The target is a TusA family sulfurtransferase from the Sulfolobaceae, and the binder is a nanobody (VHH). The site is a largely helical surface with adjoining loops.

Target sequence: MKELEIKDACPSGFIQLMEVWKNIKGEEEIIIRTPWGGMVDDLKNWCKETGNEFLGYEKNGSETLIRLKLKR

Starting nanobody: QVQLQESGGGLVQAGGSLRLSCAASGRTSEIQMMGWFRQAPGKEREFVAAVMWSTGNTYNADSVKGRFTISRDNAKNTVSLQMNSLKPEDTAVYYCAALTLDIRTRDPYMYWGQGTQVTVSS

Co-folded model of the target and the binder:
């Protein structure tokens, strides 16, 4: 399971996610760790639009952990 | 592919306000986010604010939170940055940026404008 940290440069963090998605070979679960709680809804929509799967999220202190399944 | 044109920069006294605009043209249907970065002399380019195109959710760097507001106009593919309570440390070249994604090839790309100067005098 790969973990991505998206902190202060939100566009750059989304690029990192998209590059991970481009390079998977099958299906792969990832965890996104971010202080940006609003990213939960953004990633739900992104998964819907791209055919990826939103698995859930949880708060961990000042951070939000978001679990996705990336699909080819 | 995507061309970005900034406007609205200039010279303003501390405590003043400016509004930047950025218009996107070209293959704009692939835009996922638009936003602003800035670079002061001798410093690295830093994130300022962004808006997620599909949801309208906004993101702000801590240094500008409460002072700057990013907004979008989907009909014109334009993003604006309202900058209030400006400080001399906000002096920088401000760059518009757009993140695109080709869903079929899964190619992401970041496009940059040429920048617009904002100078805040004390």
């Amino acid at each position: 399971m790969k973990e991505l940290e998206i902190k202060d440069a939100c566009p750059s963090g989304f690029i990192q996610l998209m590059e991970v998605w481009k390079n998977i070979k099958g299906e792969e679960e990832i965890i996104i760790r971010t202080p940006w709680g609003g990213m939960v809804d953004d990633l739900k929509n992104w998964c819907k639009e791209t055919g990826n799967e939103f698995l859930g999220y949880e708060k961990n202190g000042s951070e939000t952990l978001i679990r996705l399944k990336l699909k080819r | 592919q995507v061309q970005l044109q900034e406007s609205g920069g200039g010279l303003v006294q501390a405590g003043g306000s400016l509004r930047l605009s950025c218009a996107a043209s070209g293959r704009t249907s692939e835009i996922q986010m638009m936003g602003w970065f800035r670079q002061a002399p001798g410093k690295e380019r830093e994130f300022v604010a962004a808006v997620m195109w599909s949801t309208g959710n906004t993101y702000n760097a801590d240094s500008v939170k409460g002072r700057f507001t990013i907004s979008r106009d989907n009909a014109k593919n334009t993003v604006s940055l309202q900058m209030n309570s400006l400080k001399p440390e906000d002096t920088a070249v401000y760059y518009c940026a757009a993140l695109t994604l080709d869903i079929r090839t899964r190619d992401p790309y970041m496009y940059w404008g040429q920048g617009t100067q904002v100078t805040v005098s004390s």

On the target, Pro11, Phe14, Ile15, Met18 and Trp21 formed a hydrophobic stretch, with Glu19 and Lys22 alongside, while another helical segment presented Asp41, Asp42 and Asn45. Numbering runs sequentially along each chain and follows no antibody scheme. All structures and effects described here were computed, not measured in experiments.

The first candidate combined Y59S in CDR2 with I103E in CDR3, and what these changes did, basically, was sharply reduce predicted binding. The binder's Tyr59 had rested against target Cys10, Trp36 and Met39 and hydrogen-bonded to Asp42, whereas its Ile103 only grazed the target. Serine is probably too short to replace that ring, but the complex could not be modeled reliably, so the new contacts were unknown.

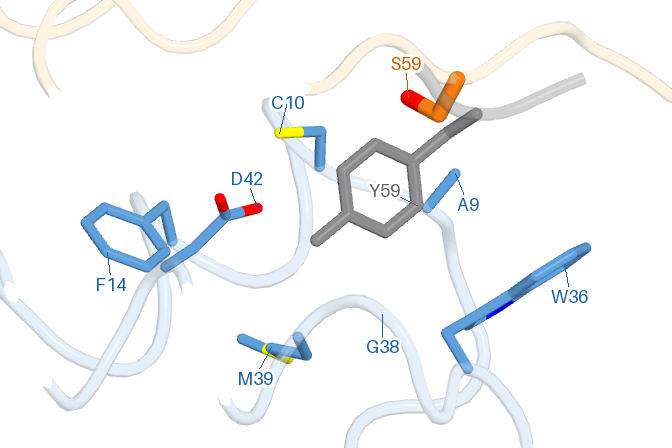
Y59S, with the old side chain in gray, the new one in orange, and target residues including Cys10, Trp36, Met39 and Asp42 in blue. Dashes in these pictures mark polar contacts in a single prediction; the text goes by what most predictions agree on, which may be fewer bonds.

When the starting nanobody acquired Y59M and D107G, the modeled complex became far less stable. Methionine still reached target Cys10 and Trp36, but not Met39 or Asp42. In CDR3, glycine gave up the salt bridge to target Lys22. Either loss could have mattered, and neither change was kept.

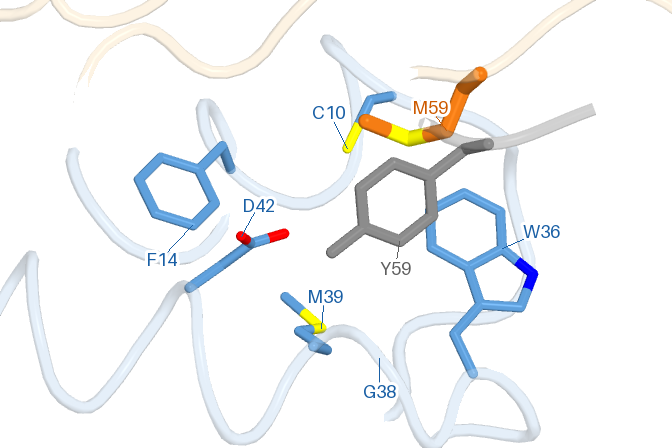
Y59M beside target Cys10, Trp36, Met39 and Asp42.

Modeled next were L101V and R106E, both in CDR3, and they appeared to impair binding relative to the start. Valine kept target Met18 but fell short of Trp21. Glutamate turned a like-charge encounter with target Arg72 into a salt bridge, yet lost arginine's hydrogen bond to the Trp21 backbone and its contact with Lys22. Better charge pairing apparently did not cover these losses.

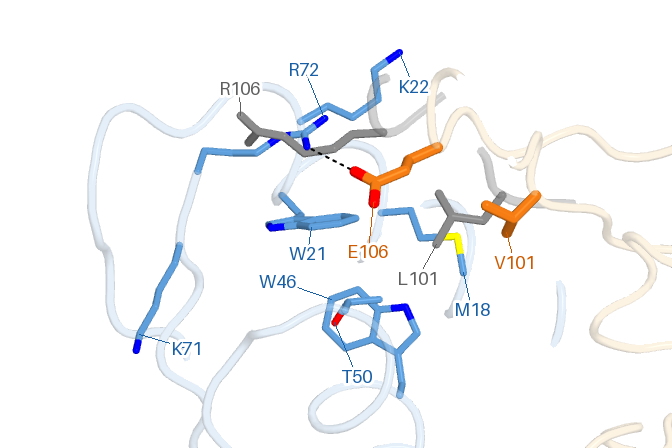
L101V and R106E near target Met18, Trp21, Lys22 and Arg72.

Q32F with N57R: a far worse predicted binder than the start. In CDR1, phenylalanine added target Phe14 and Trp46 to the existing Met18 contact. In CDR2, arginine exchanged hydrogen bonds to target Asp42 and the Gly38 backbone for salt bridges with Asp41 and Asp42. These apparent gains did not explain the result, though contacts lost elsewhere, such as binder Leu99 with target Met18, suggested a disturbed fit.

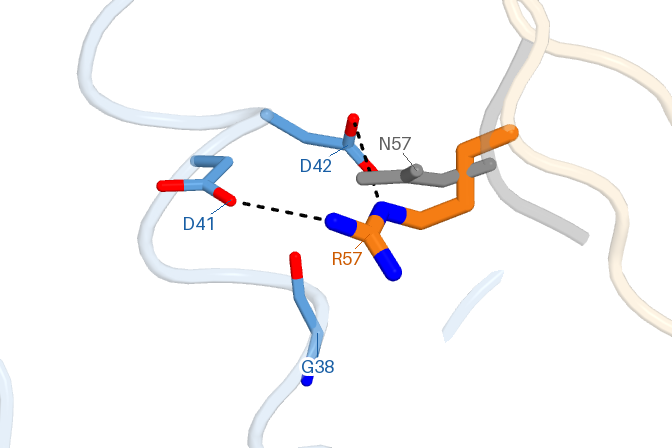
N57R facing target Gly38, Asp41 and Asp42.

What L99Y and T105A did to the starting design was greatly reduce its computed binding. Tyrosine met the same target residues as leucine, Phe14, Ile15 and Met18, so its bulk brought no new partners and may have crowded the patch. Farther along CDR3, the backbone hydrogen bond from binder position 105 to target Lys22 disappeared.

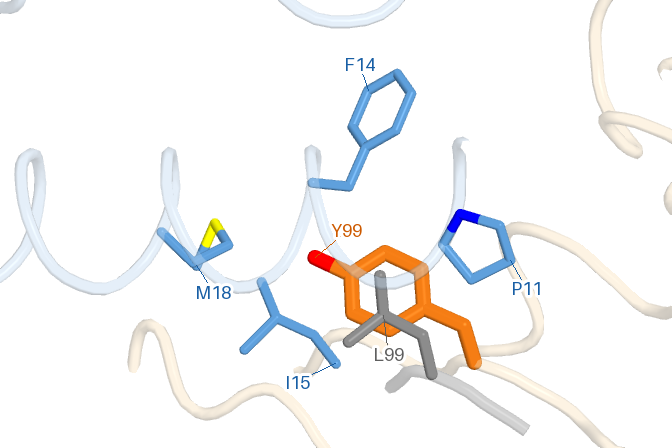
L99Y against target Pro11, Phe14, Ile15 and Met18.

With N57F and I103L, the complex was predicted to be much less stable than the original. Leucine picked up target Thr50, but phenylalanine merely leaned on target Gly38, without asparagine's hydrogen bonds. A nonpolar ring was plausibly a poor neighbor for this acidic part of the site.

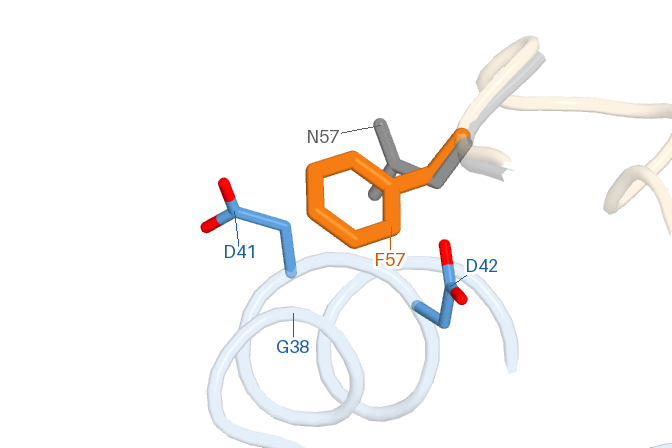
N57F beside target Gly38, Asp41 and Asp42.

The next model carried N57L and R106Y, which appeared to impair binding severely compared with the start. No trustworthy arrangement of the complex emerged. Leucine's side chain cannot make the hydrogen bonds of binder Asn57, and tyrosine might not reproduce arginine's bond to the target Trp21 backbone, but these remained chemical inferences.

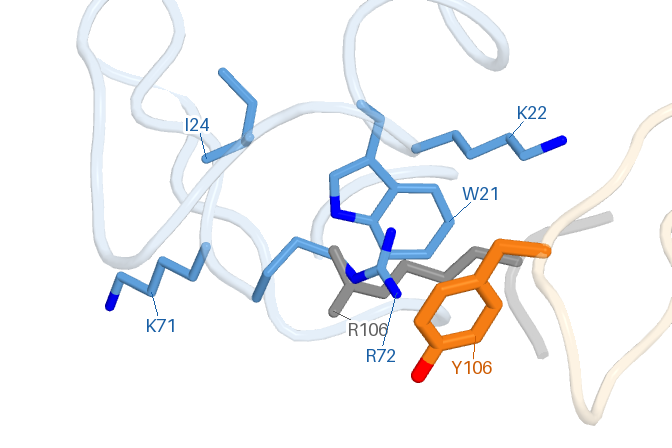
R106Y near target Trp21, Lys22 and Arg72.

N57M with M110N: a far worse binder than the start, by prediction. Its placement on the target was too uncertain to read contacts from. The changes removed a polar partner for target Asp42 and a hydrophobic CDR3 partner for target Pro11 and Ile15, possibly mismatching both surfaces.

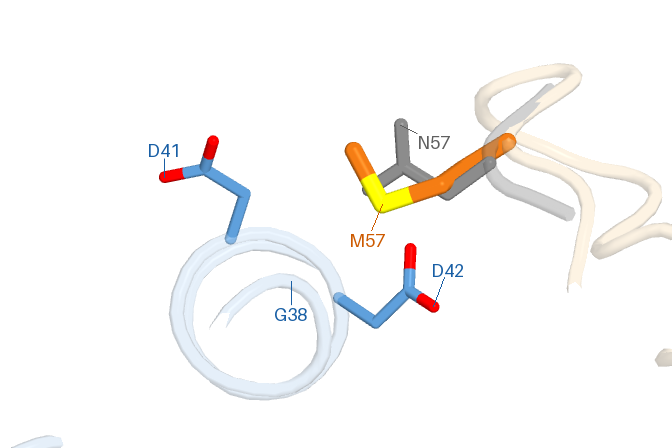
N57M alongside target Gly38, Asp41 and Asp42.

What L99I and P108N did, in essence, was boost predicted binding over the start. Isoleucine kept target Phe14 and Ile15 and traded Met18 for Pro11. Asparagine preserved proline's contacts with target Met18 and Glu19 while adding a hydrogen bond to Glu19. Elsewhere, binder Ser54 gained a hydrogen bond to target Asn45. A polar bond added without sacrificing local packing may have helped, although neither change was tested alone. Both were carried forward in the best design so far.

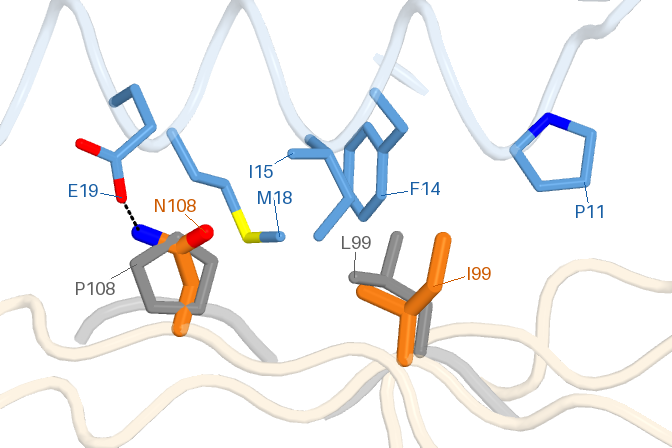
L99I and P108N with target Pro11, Phe14, Ile15, Met18 and Glu19.

Once that design acquired I99V and T100W, the modeled complex became more stable. Valine held target Pro11 and Ile15 and exchanged Phe14 for Met18, while binder Met110 gained contact with target Ser12 and Ile15. Threonine had only brushed target Met18, and tryptophan found no consistent partner, so any contribution from it was probably indirect. CDR3 may simply have settled better on the helix. This candidate became the best design so far.

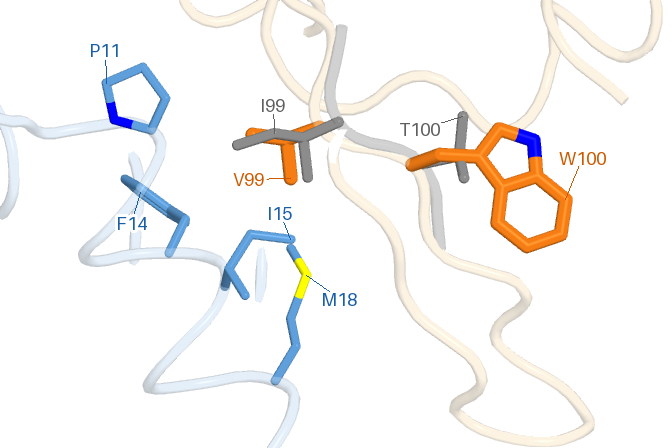
I99V and T100W with target Pro11, Phe14, Ile15 and Met18.

Modeled on this new background were M33A and D107N, and they appeared to weaken binding greatly. In CDR1, methionine had covered target Cys10, Pro11 and Phe14, whereas alanine scarcely reached Cys10. Asparagine reduced the salt bridge with target Lys22 to a hydrogen bond. Lost hydrophobic burial and weaker charge attraction were both plausible causes.

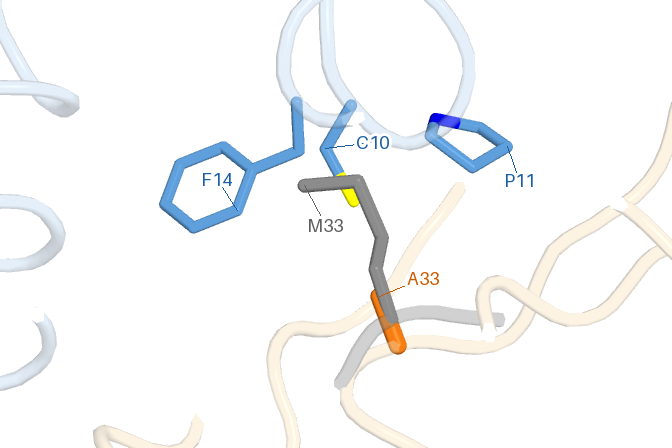
M33A next to target Cys10, Pro11 and Phe14.

S54R with N108F: a worse predicted binder than the best design so far. Arginine swapped serine's hydrogen bond to target Asn45 for a salt bridge with Glu49. Phenylalanine extended its packing to target Ile15 but could not hydrogen-bond to Glu19. The small polar residues seemed, as a pair, to fit better than their larger replacements.

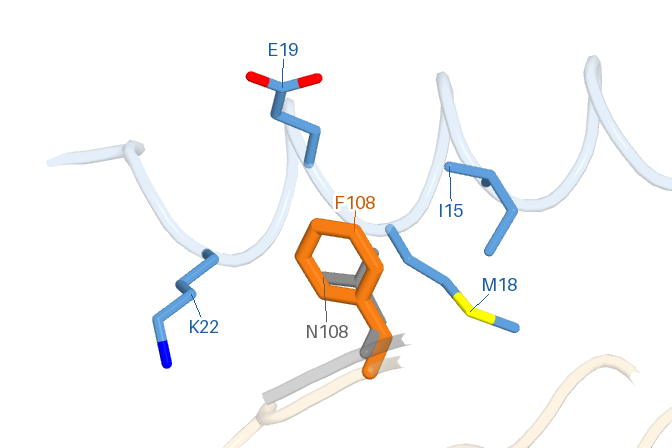
N108F among target Ile15, Met18, Glu19 and Lys22.

The effect of Y59L and L101Y was to cut predicted binding steeply. The model gave no dependable binding geometry. Leucine lacked the hydroxyl that had bonded to target Asp42, and tyrosine may have been too large for the place binder Leu101 had occupied among target Met18, Trp21 and Trp46. The best design so far stood.

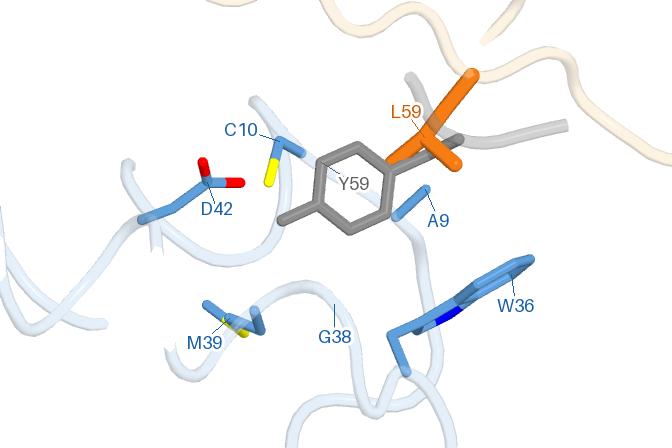
Y59L near target Cys10, Trp36, Met39 and Asp42.

Given S54G and L101G instead, the complex was expected to be less stable. Binder Gly54 lost the hydrogen bond to target Asn45, and binder Gly101 left target Trp21 and Trp46 behind, hardly meeting even Met18. Besides removing side chains, the glycines may have loosened their loops. Neither was retained.

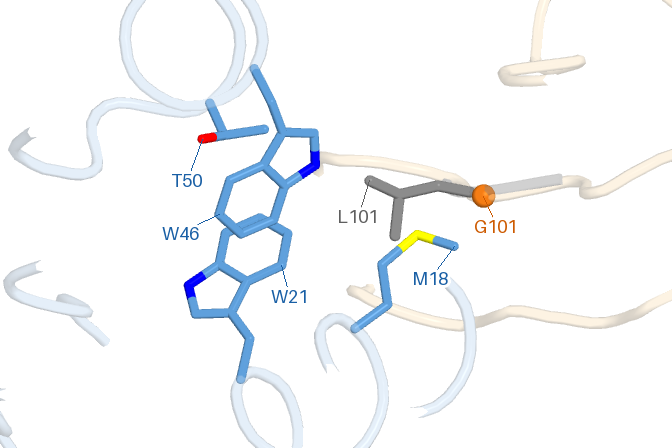
L101G with target Met18, Trp21, Trp46 and Thr50.

Another candidate introduced Q32Y and N108Q, which in the model impaired binding heavily against the best design so far. Tyrosine added target Phe14 and Trp46 to Met18, while binder Leu101 lost target Trp21 and Trp46, perhaps displaced by the ring. The longer glutamine at binder position 108 still hydrogen-bonded to target Glu19 but no longer nestled against it.

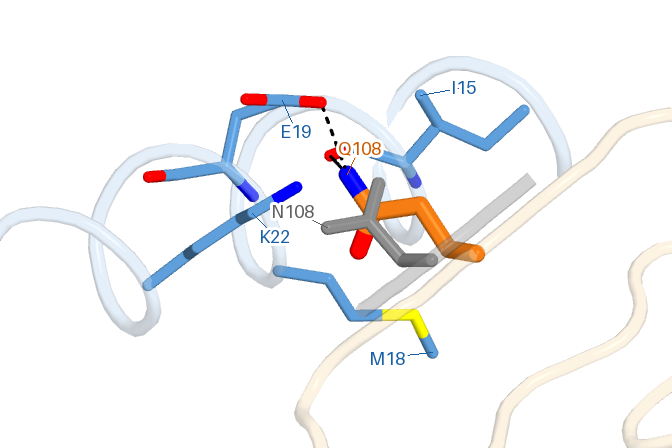
N108Q beside target Ile15, Met18, Glu19 and Lys22.

N57R with N108P: a much worse computed binder than the best design so far. Where asparagine had hydrogen-bonded to target Asp42, arginine formed salt bridges with Asp41 and Asp42 and bonded to the Gly38 backbone. However, restoring proline removed the hydrogen bond to target Glu19, and binder Val99 and Leu101 both lost hydrophobic contacts. The salt bridges seemingly could not make up for a poorer CDR3 fit.

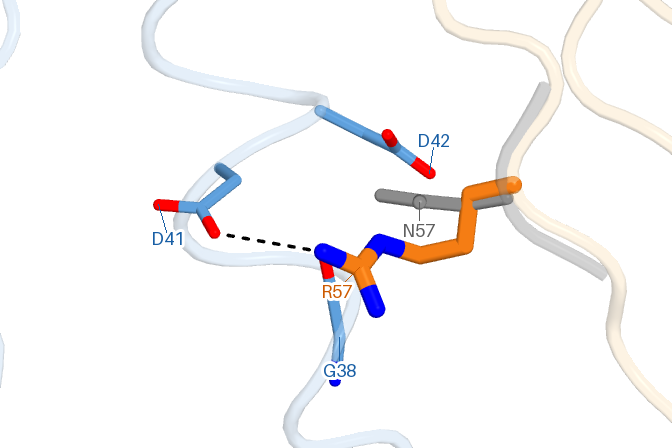
N57R with target Gly38, Asp41 and Asp42.

What T105P and D107E did to the best design so far was reduce predicted binding drastically. Threonine had only skimmed target Lys22, while aspartate formed a salt bridge with it. Proline may have distorted CDR3, or the longer glutamate may have misplaced the charge, but without a reliable model of the complex the cause stayed open.

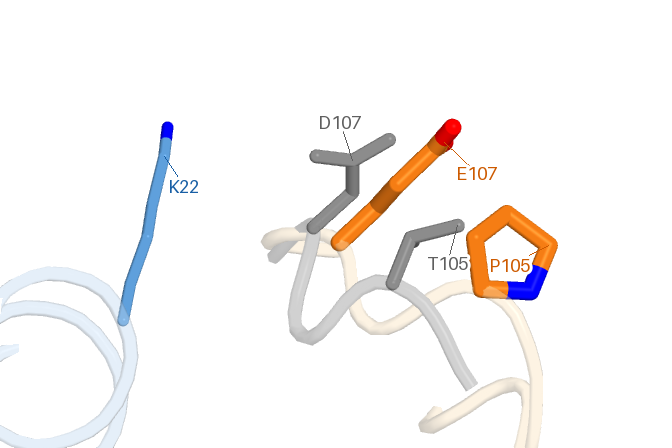
T105P and D107E near target Lys22.

The best design overall was therefore the tenth candidate, which carried L99V, T100W and P108N relative to the start. It was predicted to bind far better than the starting nanobody, and its interface was modeled with confidence.

Final nanobody: QVQLQESGGGLVQAGGSLRLSCAASGRTSEIQMMGWFRQAPGKEREFVAAVMWSTGNTYNADSVKGRFTISRDNAKNTVSLQMNSLKPEDTAVYYCAAVWLDIRTRDNYMYWGQGTQVTVSS

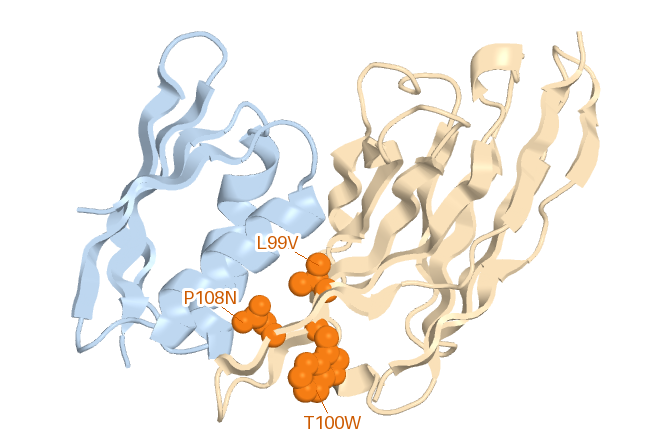
The whole final complex, with the target in pale blue, the binder in pale orange, and the side chains from L99V, T100W and P108N as orange spheres.

Because changes came in pairs, the preferences of single positions remained inferences. Over the target's hydrophobic stretch, the predictions favored nonpolar binder side chains of fitting size: compact valine or isoleucine at 99, leucine at 101, and methionine at 33 and 110, supported by the untested framework residues Phe37 and Phe47. Binder Trp100 accompanied an improvement without a steady contact of its own.

Around target Asp42, the predictions favored keeping the binder's neutral hydrogen-bond donors, Asn57 and Tyr59, since every candidate that replaced either fared far worse. They also favored binder Asn108 opposite target Glu19, binder Asp107 opposite target Lys22, binder Arg106 against the target Trp21 backbone, and binder Ser54 beside target Asn45. They argued against aromatic rings at binder positions 32 and 99, against trimming the side chains at 33 and 101, and against giving up well-placed hydrogen bonds for new salt bridges.